# Single substitutions in an antibody Fv directed at a bacterial Dam-replacing domain protein

Target, a bacterial Dam-replacing domain protein: MLACEKTGRDSPSLRGWTVDVLNAVRRLGKSRFSLQELYESEEDLKALHPQNQNVRAKIRQQLQILRDLGLLDFISPGEYSVRN

Starting antibody Fv: VH: DVQLQESGPSLVKPSQTLSLTCSVTGDSVTSQEWSWIRKFPGNRLEYMGFVTPRGNPYYNPSLKSRISITRDTSKNQYYLDLNSVTTEDTATYYCANNRLDYWGQGTLVTVSA VL: DIVLTQSPATLSVTPGNSVSLSCRASQSDDGSYHWYQQKSHESPRLLIKYTSTRLSGIPSRFSGSGSGTDFTLSINSVETEDFGMYFCQQTDESSATFGGGTKLEIK

Computed backbone of the complex, before any changes:
Amino acid sequence: MLACEKTGRDSPSLRGWTVDVLNAVRRLGKSRFSLQELYESEEDLKALHPQNQNVRAKIRQQLQILRDLGLLDFISPGEYSVRN
Amino acid sequence: DVQLQESGPSLVKPSQTLSLTCSVTGDSVTSQEWSWIRKFPGNRLEYMGFVTPRGNPYYNPSLKSRISITRDTSKNQYYLDLNSVTTEDTATYYCANNRLDYWGQGTLVTVSA
Amino acid sequence: DIVLTQSPATLSVTPGNSVSLSCRASQSDDGSYHWYQQKSHESPRLLIKYTSTRLSGIPSRFSGSGSGTDFTLSINSVETEDFGMYFCQQTDESSATFGGGTKLEIK
């Protein structure tokens, strides 16, 4: 099933991916989280972005973007903190 | 407006430790990741490493046995120490935030007997 | 370890002409790609981040594109102020690697 009925107006910009990864971070419900915990959302993110061939790499890219936006900090390898 | 300024010796002898300071103004040294980059003669850039807001350093593996990046939050500074230098460490050293949109002016360090 | 190969090493161009600068990664990767300009006696300046996002204040004649192992910086209608060194960079988590650079010079 391709999820062709998805309302996914996945914008050609980074907005669709960035929002989806941010929502995945928020669903963890923690101020501090690991990359491995976020990887647990891999299947949900695949469903939202079925053409992407490397969801985990995309997650890591989006974490850099979220850091640039001031929404999180890198703490140590594979560990992140949510900013207010 | 963020400003960064490198300071330290311009001449270091082989086998000694190269020590540089980056003074940060317009932002806190704890507010983002801060990095060191160097440019060799011949225009090659090398990313050396950075320190996170929590004080954890990340190092280029090619330098990991010789490099230390630290900070002093009370002085709003961060530092580079590079041990056991050789003439091949002669370069212009830059401090920058890790997003690399703010850079210091750079300081030339020559390693020579 | 990823190696970034920039080509050509030197590109001579008459102002007004358009050019493309190439950055090729040694392996298909998980990283993000960025482009920098460095003029003589200046610090590097970030132009493009995440392949194609132009920073505020960068002229629209600069654009980036690419995927996989092949990334391109394009400069439409090169101006005299554009001459200098151009570097690509790959970043992931705790790693960052610069390419060897392309020198853009007046023909």
């Amino acid at each position: 099933m391709l999820a062709c009925e998805k309302t996914g107006r996945d914008s050609p910009s980074l907005r669709g991916w960035t929002v989806d990864v941010l929502n995945a971070v928020r669903r963890l419900g923690k101020s501090r989280f690991s990359l491995q915990e976020l990887y647990e959302s891999e299947e949900d993110l695949k469903a939202l972005h079925p053409q992407n061939q490397n969801v985990r790499a995309k997650i890591r890219q989006q974490l850099q973007i979220l850091r640039d936006l001031g929404l999180l900090d890198f703490i140590s390898p594979g560990e992140y903190s949510v900013r207010n | 407006d963020v400003q960064l300024q490198e300071s330290g010796p311009s001449l270091v002898k082989p086998s000694q430790t190269l020590s540089l300071t980056c003074s940060v103004t317009g932002d806190s040294v704890t507010s983002q990741e801060w990095s060191w980059i160097r440019k060799f003669p011949g225009n090659r850039l090398e990313y050396m490493g950075f320190v996170t807001p929590r004080g954890n350093p990340y190092y280029n593996p090619s330098l990991k046995s010789r490099i230390s990046i630290t900070r002093d939050t009370s002085k709003n500074q961060y530092y580079l120490d590079l041990n056991s230098v050789t003439t091949e460490d002669t370069a212009t050293y830059y401090c920058a935030n890790n997003r690399l949109d703010y850079w210091g002016q750079g300081t030339l360090v020559t390693v020579s007997a | 370890d990823i190696v970034l190969t920039q080509s050509p090493a030197t590109l001579s161009v008459t102002p007004g002409n358009s050019v493309s600068l190439s950055c090729r990664a040694s392996q298909s990767d998980d990283g993000s790609y960025h482009w920098y300009q460095q003029k003589s006696h200046e610090s590097p300046r970030l132009l493009i981040k995440y392949t194609s996002t132009r920073l505020s204040g960068i002229p629209s004649r600069f654009s980036g594109s690419g995927s996989g192992t092949d990334f391109t910086l394009s400069i439409n209608s090169v101006e005299t102020e554009d001459f200098g060194m151009y570097f690509c960079q790959q970043t992931d988590e705790s790693s960052a690697t610069f390419g060897g650079g392309t020198k853009l010079e007046i023909k």

The starting site combined a helical face of the target, running from Ala57 to Asp68, with the strands and loops from Asp73 to Arg83. The light chain (LC) lay mainly against the helix, and the heavy chain (HC) mainly against the strands. All structures and binding outcomes here were computed, and none was measured in an assay.

Antibody residues are labelled HC or LC and numbered sequentially along each chain, while unlabelled residues belong to the target. Each candidate was made from, and compared with, the best design up to that point, called the parent.

## 1. LC E93W

Computationally, the candidate carrying LC E93W bound far less favorably than the parent. In CDR-L3, LC Glu93 had rested against Arg60 and hydrogen-bonded to Tyr80 and the Gly78 backbone. The variant could not be placed reliably on the target. Tryptophan is bulkier and cannot accept hydrogen bonds as a carboxylate does, and either difference may have mattered.

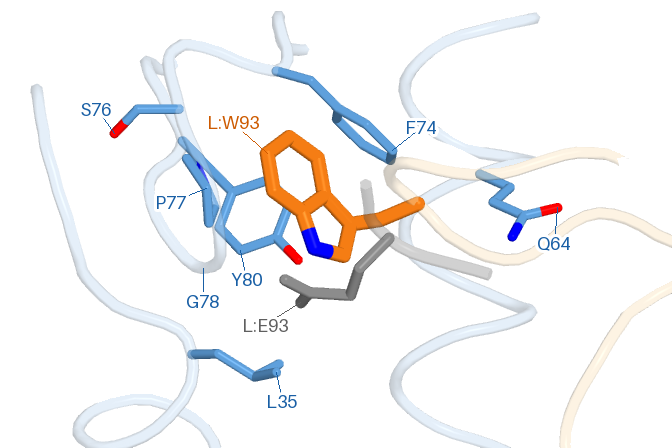
LC E93W near Gln64, Phe74, Pro77, Gly78 and Tyr80, with the old side chain in gray, the new one in orange and target residues in blue. In every panel, a dashed line is a polar contact in that particular model; the text goes by what most predictions agree on, which may be fewer bonds.

## 2. HC Y58R

The HC Y58R variant was predicted to lose much of the parent's affinity. HC Tyr58, in CDR-H2, had lain against Pro77, a common pairing of aromatic and proline rings. With arginine, the binding geometry was uncertain. A long, positive side chain apparently suited this spot poorly, although no contact showed why.

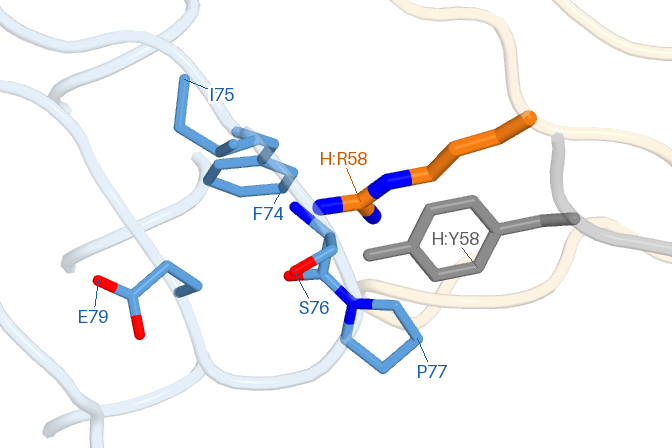
HC Y58R beside Phe74, Ile75, Ser76 and Pro77.

## 3. LC T91D

With LC T91D, modelled binding weakened sharply. The CDR-L3 residue LC Thr91 had hydrogen-bonded to Gln64 on the helix, and no dependable complex emerged with aspartate. Placing a charge against this neutral amide may have cost more in lost hydration than it returned.

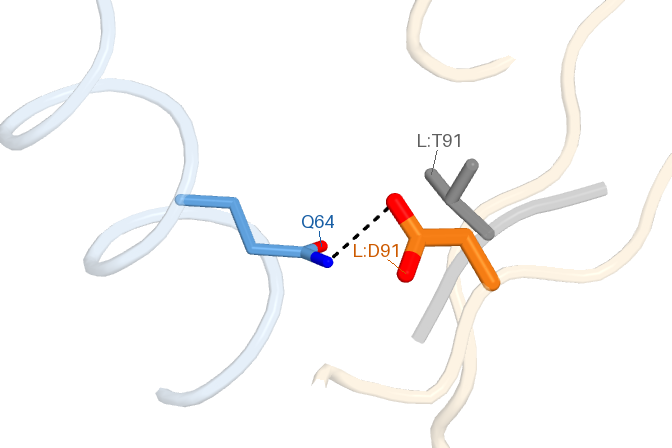
LC T91D next to Gln64.

## 4. LC D92Y

Predicted binding by the LC D92Y variant trailed far behind that of the parent. LC Asp92, also in CDR-L3, had formed a salt bridge with Arg60. The tyrosine variant settled into no clear orientation, perhaps because the substitution both removed a complementary charge and added a large ring.

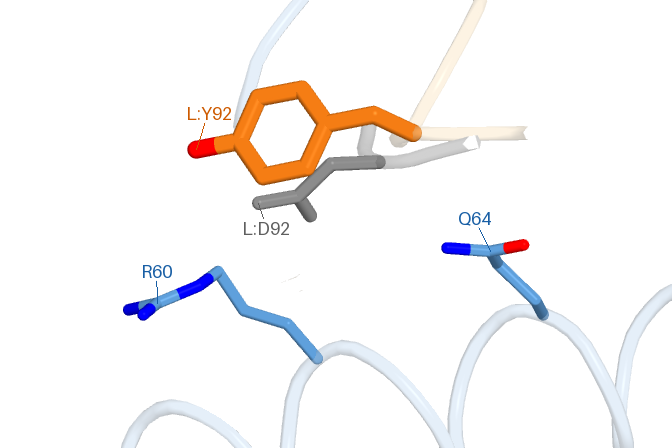
LC D92Y near Arg60 and Gln64.

## 5. LC T51V

In the calculations, the candidate carrying LC T51V bound more favorably than the parent. Neither residue at this CDR-L2 position touched the target consistently, so the contacts did not explain the gain. Valine resembles threonine in shape but lacks its hydroxyl, and it might have steadied the loop carrying the neighboring contact residue, LC Tyr50. This candidate became the parent.

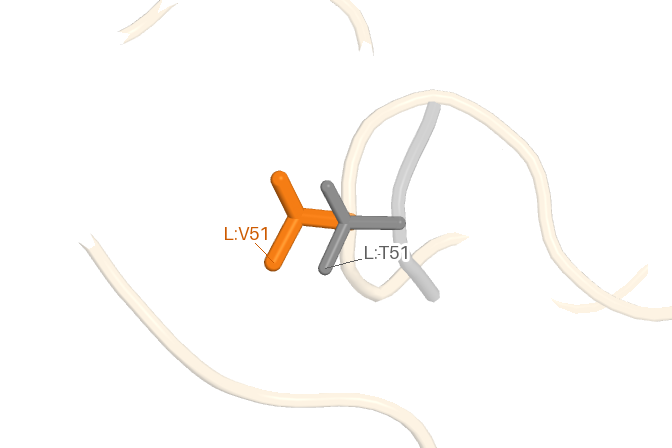
LC T51V, with no target residue close enough to be drawn.

## 6. LC T91D

Made on the new parent, the LC T91D variant was expected to lose affinity. LC Thr91 had hydrogen-bonded to Gln64 through both its backbone and its side chain, whereas LC Asp91 kept only the side-chain bond. Aspartate had now fallen short on both parents, which suggested that Gln64 was better served by a small, neutral partner.

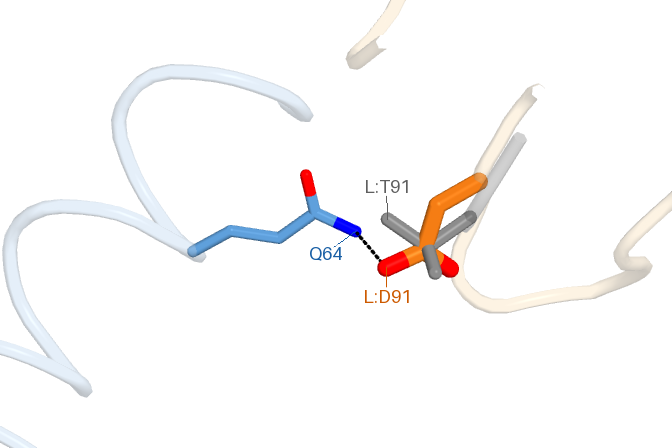
LC T91D and the target's Gln64.

## 7. HC P53R

With HC P53R, computed binding improved. HC Pro53, in CDR-H2, had simply rested against Asp73. Arginine kept that contact, added a salt bridge to Asp73 and reached Arg83, despite their like charges.

Elsewhere, the hydrogen bonds from the HC Ser31 backbone to Arg83 and from HC Thr52 to the Ile75 backbone disappeared, as did the contact of HC Glu33 with Phe74. The new charge pair plausibly outweighed these losses. The substitution was carried forward alongside LC T51V.

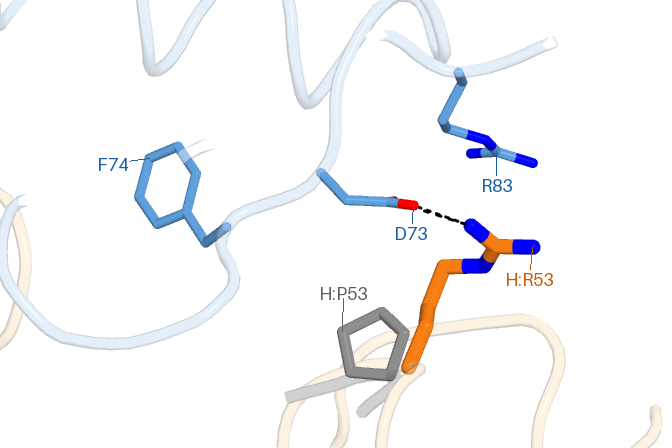
HC P53R near Asp73, Phe74 and Arg83.

## 8. LC D92N

Modelled binding by the LC D92N variant trailed that of the parent. Asparagine gave up the salt bridge to Arg60 and only grazed Gln64. LC Glu93 gained contact with Phe74, while HC Glu33 no longer nestled against Arg67. Because asparagine is about the size of aspartate, this result and that of LC D92Y pointed to the negative charge as the useful feature.

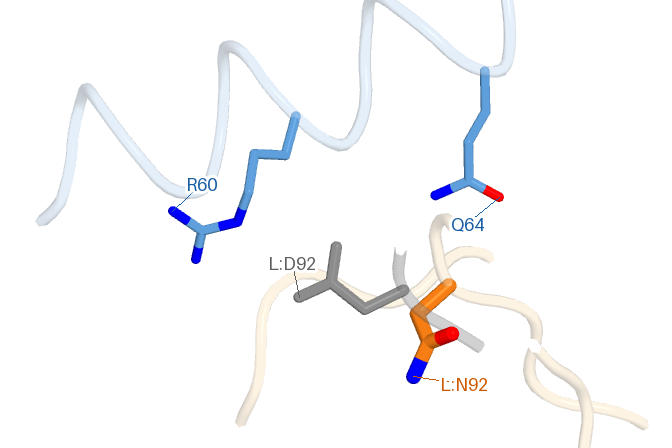
LC D92N beside Arg60 and Gln64.

## 9. HC R54A

Computationally, the candidate carrying HC R54A bound comparably to the parent. HC Arg54, in CDR-H2, had leaned on Ile75 and hydrogen-bonded to Ser81, but it also sat near the positive Arg32. Alanine left only a glancing contact with Ile75. Relief of repulsion may have balanced the lost interactions, and the parent was retained.

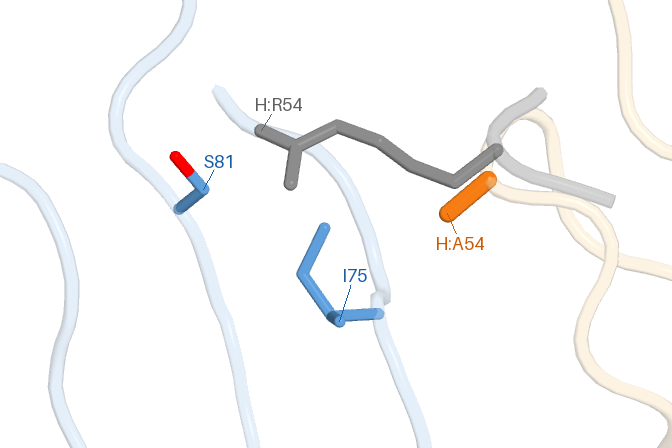
HC R54A near Ile75 and Ser81.

## 10. HC N56V

The HC N56V variant was predicted to gain affinity for the target. HC Asn56, in CDR-H2, had hydrogen-bonded to the Ile75 backbone, whereas valine made no lasting contact. HC Tyr58 took up a bond to that backbone and released its bond to the Ser76 backbone. HC Phe50 came to lie against Phe74, and LC Asp30 against Arg60.

HC Glu33 lost its close packing with Arg67, and HC Arg99 its hydrogen bond to the Asp68 backbone. The benefit therefore seemed indirect, with removal of the asparagine perhaps letting nearby aromatic residues fit the strand better. This candidate became the parent.

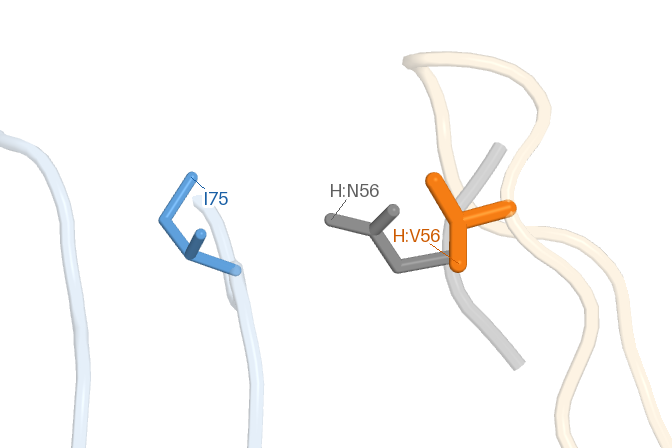
HC N56V next to Ile75.

## 11. HC V56R

With HC V56R, predicted binding held steady. Valine had stayed clear of the target, and arginine merely brushed Ile75 and Ser76, while LC Ser32 and LC Thr91 lost their hydrogen bonds to Gln64. That such different side chains fared alike suggested the earlier gain owed more to removing asparagine than to adding a hydrophobic group. HC Val56 was kept.

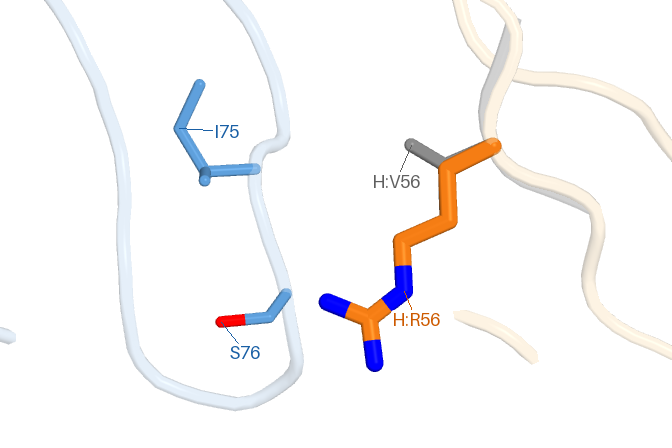
HC V56R beside Ile75 and Ser76.

## 12. HC T52N

Computed binding by the HC T52N variant fell far short of the parent's. HC Thr52, in CDR-H2, had been seated against Phe74, but asparagine only skimmed Phe74 and Ile75. HC Arg53 lost its packing against Asp73, and LC Glu93 lost its backbone hydrogen bond to Arg67 and its contact with Pro77.

LC Asp92 gained packing and a salt bridge with Arg60, which evidently did not compensate. The compact, methyl-bearing threonine probably fitted the phenyl ring better than a polar amide did.

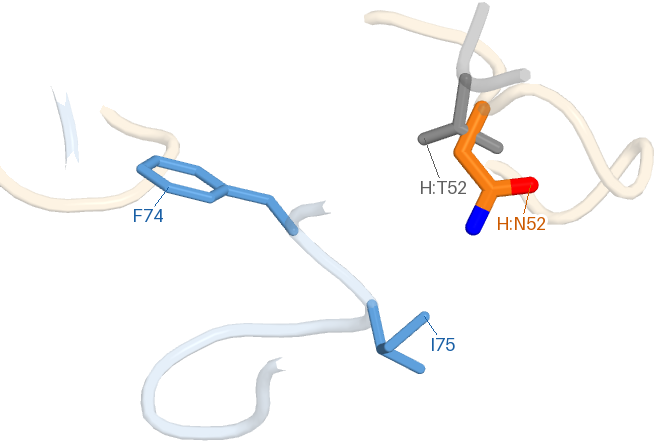
HC T52N near Phe74 and Ile75.

## 13. HC S31N

In the model, the candidate carrying HC S31N bound about as well as the parent. HC Ser31, in CDR-H1, had been in marginal contact with Arg83, and HC Asn31 hydrogen-bonded to it through the antibody backbone. This peripheral bond appeared to add little, and the substitution was not carried forward.

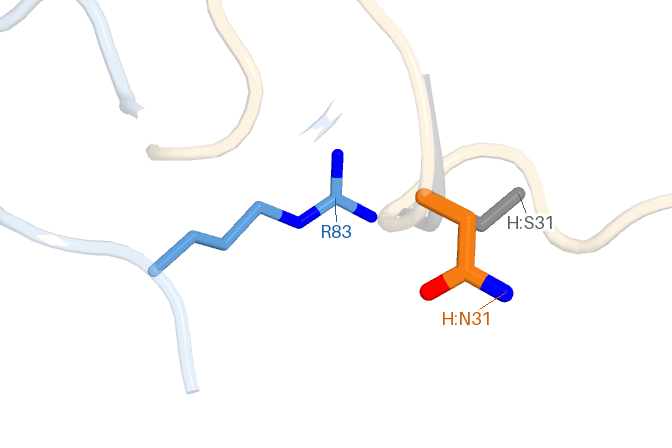
HC S31N next to Arg83.

## 14. HC E33Q

The HC E33Q variant was expected to lose affinity. HC Glu33, in CDR-H1, had formed a salt bridge with Arg67. With neutral glutamine the antibody shifted on the target, and the new side chain made only faint contact with the stretch from Phe74 to Pro77.

HC Phe50 and HC Thr52 left Phe74, HC Arg53 lost its packing against Asp73, and HC Arg99 approached the like-charged Arg67. HC Thr52 met Ser76 instead, and HC Arg54 formed a salt bridge with Glu79. The original charge pair may thus have helped to hold the heavy chain in register.

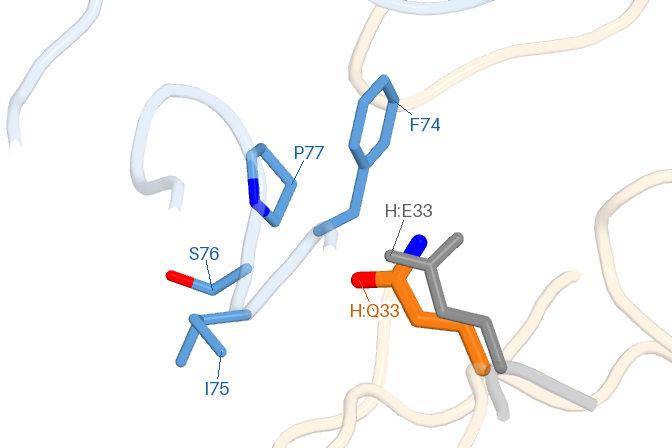
HC E33Q near Phe74, Ile75, Ser76 and Pro77, with the old binder laid onto the new pose.

## 15. HC Y58E

With HC Y58E, modelled binding was essentially unchanged. HC Tyr58 had contacted Phe74 and Pro77 and hydrogen-bonded to the Ile75 backbone, and glutamate kept only the Phe74 contact. LC Asp92 gained a salt bridge with Arg60, while LC Asp30 lost its own and its packing against Ala57 and Arg60.

The ring was apparently dispensable here. The earlier setback with arginine may have reflected its charge or length, though it arose on a different parent. HC Tyr58 was retained.

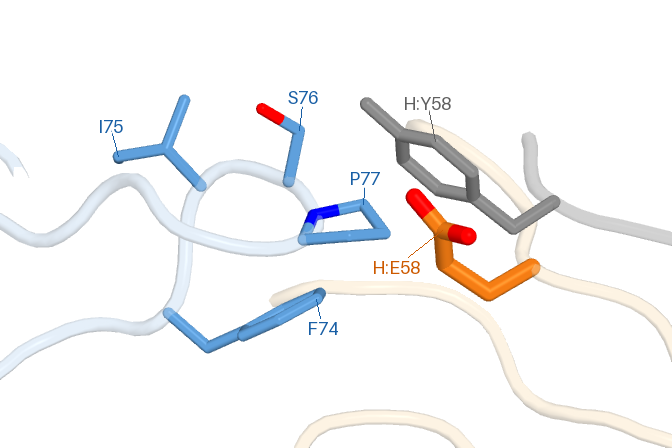
HC Y58E beside Phe74, Ile75, Ser76 and Pro77.

## 16. LC Y50K

Predicted binding by the LC Y50K variant lagged far behind that of the parent. LC Tyr50, in CDR-L2, had covered Gln61, Gln64 and Ile65 and hydrogen-bonded to Asp68 and the Gln64 backbone. The lysine variant yielded no trustworthy placement. Lysine could in principle pair with Asp68, but a flexible chain probably could not replace a broad ring with a well-placed hydroxyl.

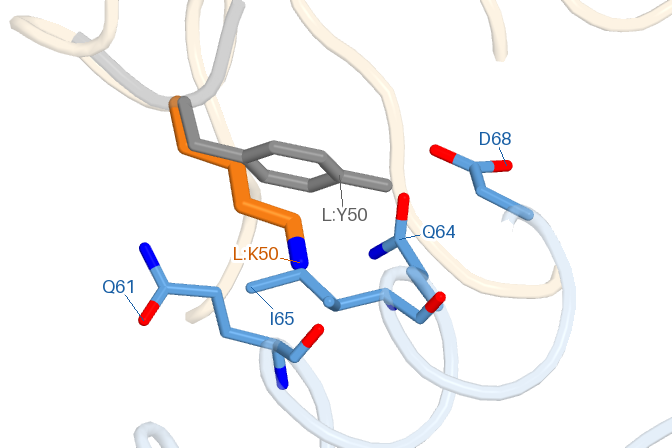
LC Y50K near Gln61, Gln64, Ile65 and Asp68, with the variant laid onto the earlier design's pose.

## 17. LC S94T

Computationally, the candidate carrying LC S94T bound on a par with the parent. Both serine and threonine at this CDR-L3 position rested against Phe74. HC Glu33 came near the like-charged Asp73, and HC Tyr58 lost its hydrogen bond to the Ile75 backbone. The added methyl group seemed tolerated without benefit, and the parent was kept.

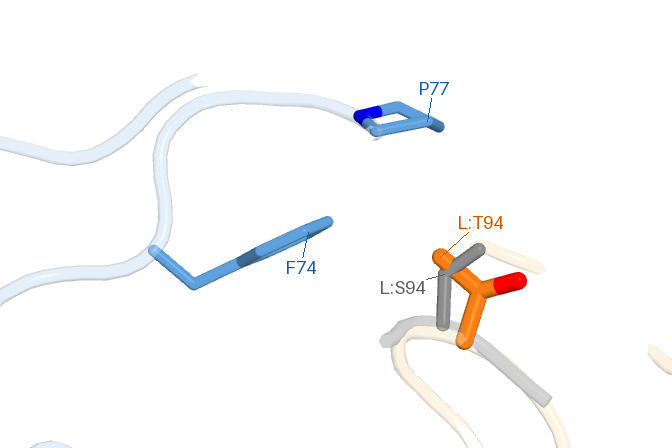
LC S94T near Phe74 and Pro77.

## The final design

The best design was candidate 10, which carried LC T51V, HC P53R and HC N56V. It was predicted to bind far better than the starting Fv, and its interface was modelled with confidence.

Final antibody Fv: VH: DVQLQESGPSLVKPSQTLSLTCSVTGDSVTSQEWSWIRKFPGNRLEYMGFVTRRGVPYYNPSLKSRISITRDTSKNQYYLDLNSVTTEDTATYYCANNRLDYWGQGTLVTVSA VL: DIVLTQSPATLSVTPGNSVSLSCRASQSDDGSYHWYQQKSHESPRLLIKYVSTRLSGIPSRFSGSGSGTDFTLSINSVETEDFGMYFCQQTDESSATFGGGTKLEIK

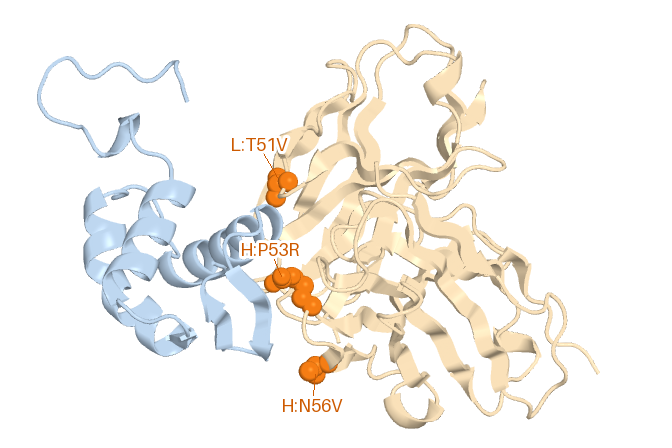
The whole final complex, with the target in pale blue, the binder in pale orange and the side chains that differ from the start as orange spheres.

## What the predictions favor at this site

On the helix, the predictions favored an aromatic ring with a hydrogen-bonding tip at LC Tyr50, spanning Gln61 to Asp68, and a small, neutral partner for Gln64 at LC Thr91. They also favored acidic side chains facing the target's arginines, notably HC Glu33 opposite Arg67. LC Asp92 near Arg60 was preferred to both neutral replacements, although LC Asp30 supplied that salt bridge in the final model. LC Lys49 paired with Asp68 but was never varied.

On the strands and adjoining loop, the predictions favored a positive partner for Asp73 at HC Arg53, the compact HC Thr52 against Phe74, and LC Glu93 hydrogen-bonding to Gly78 and Tyr80. HC Phe50, HC Tyr58 and LC Ser94 completed the packing around Phe74. Valine was preferred to the starting residue at LC 51 and HC 56, apparently for indirect reasons.

HC 31, HC 54 and LC 94 tolerated the replacements tried, as did HC 56 with arginine and HC 58 with glutamate. The predictions argued against bulky rings at LC 92 or LC 93, aspartate at LC 91, lysine at LC 50, asparagine at HC 52, arginine at HC 58, and neutralizing HC Glu33 or LC Asp92.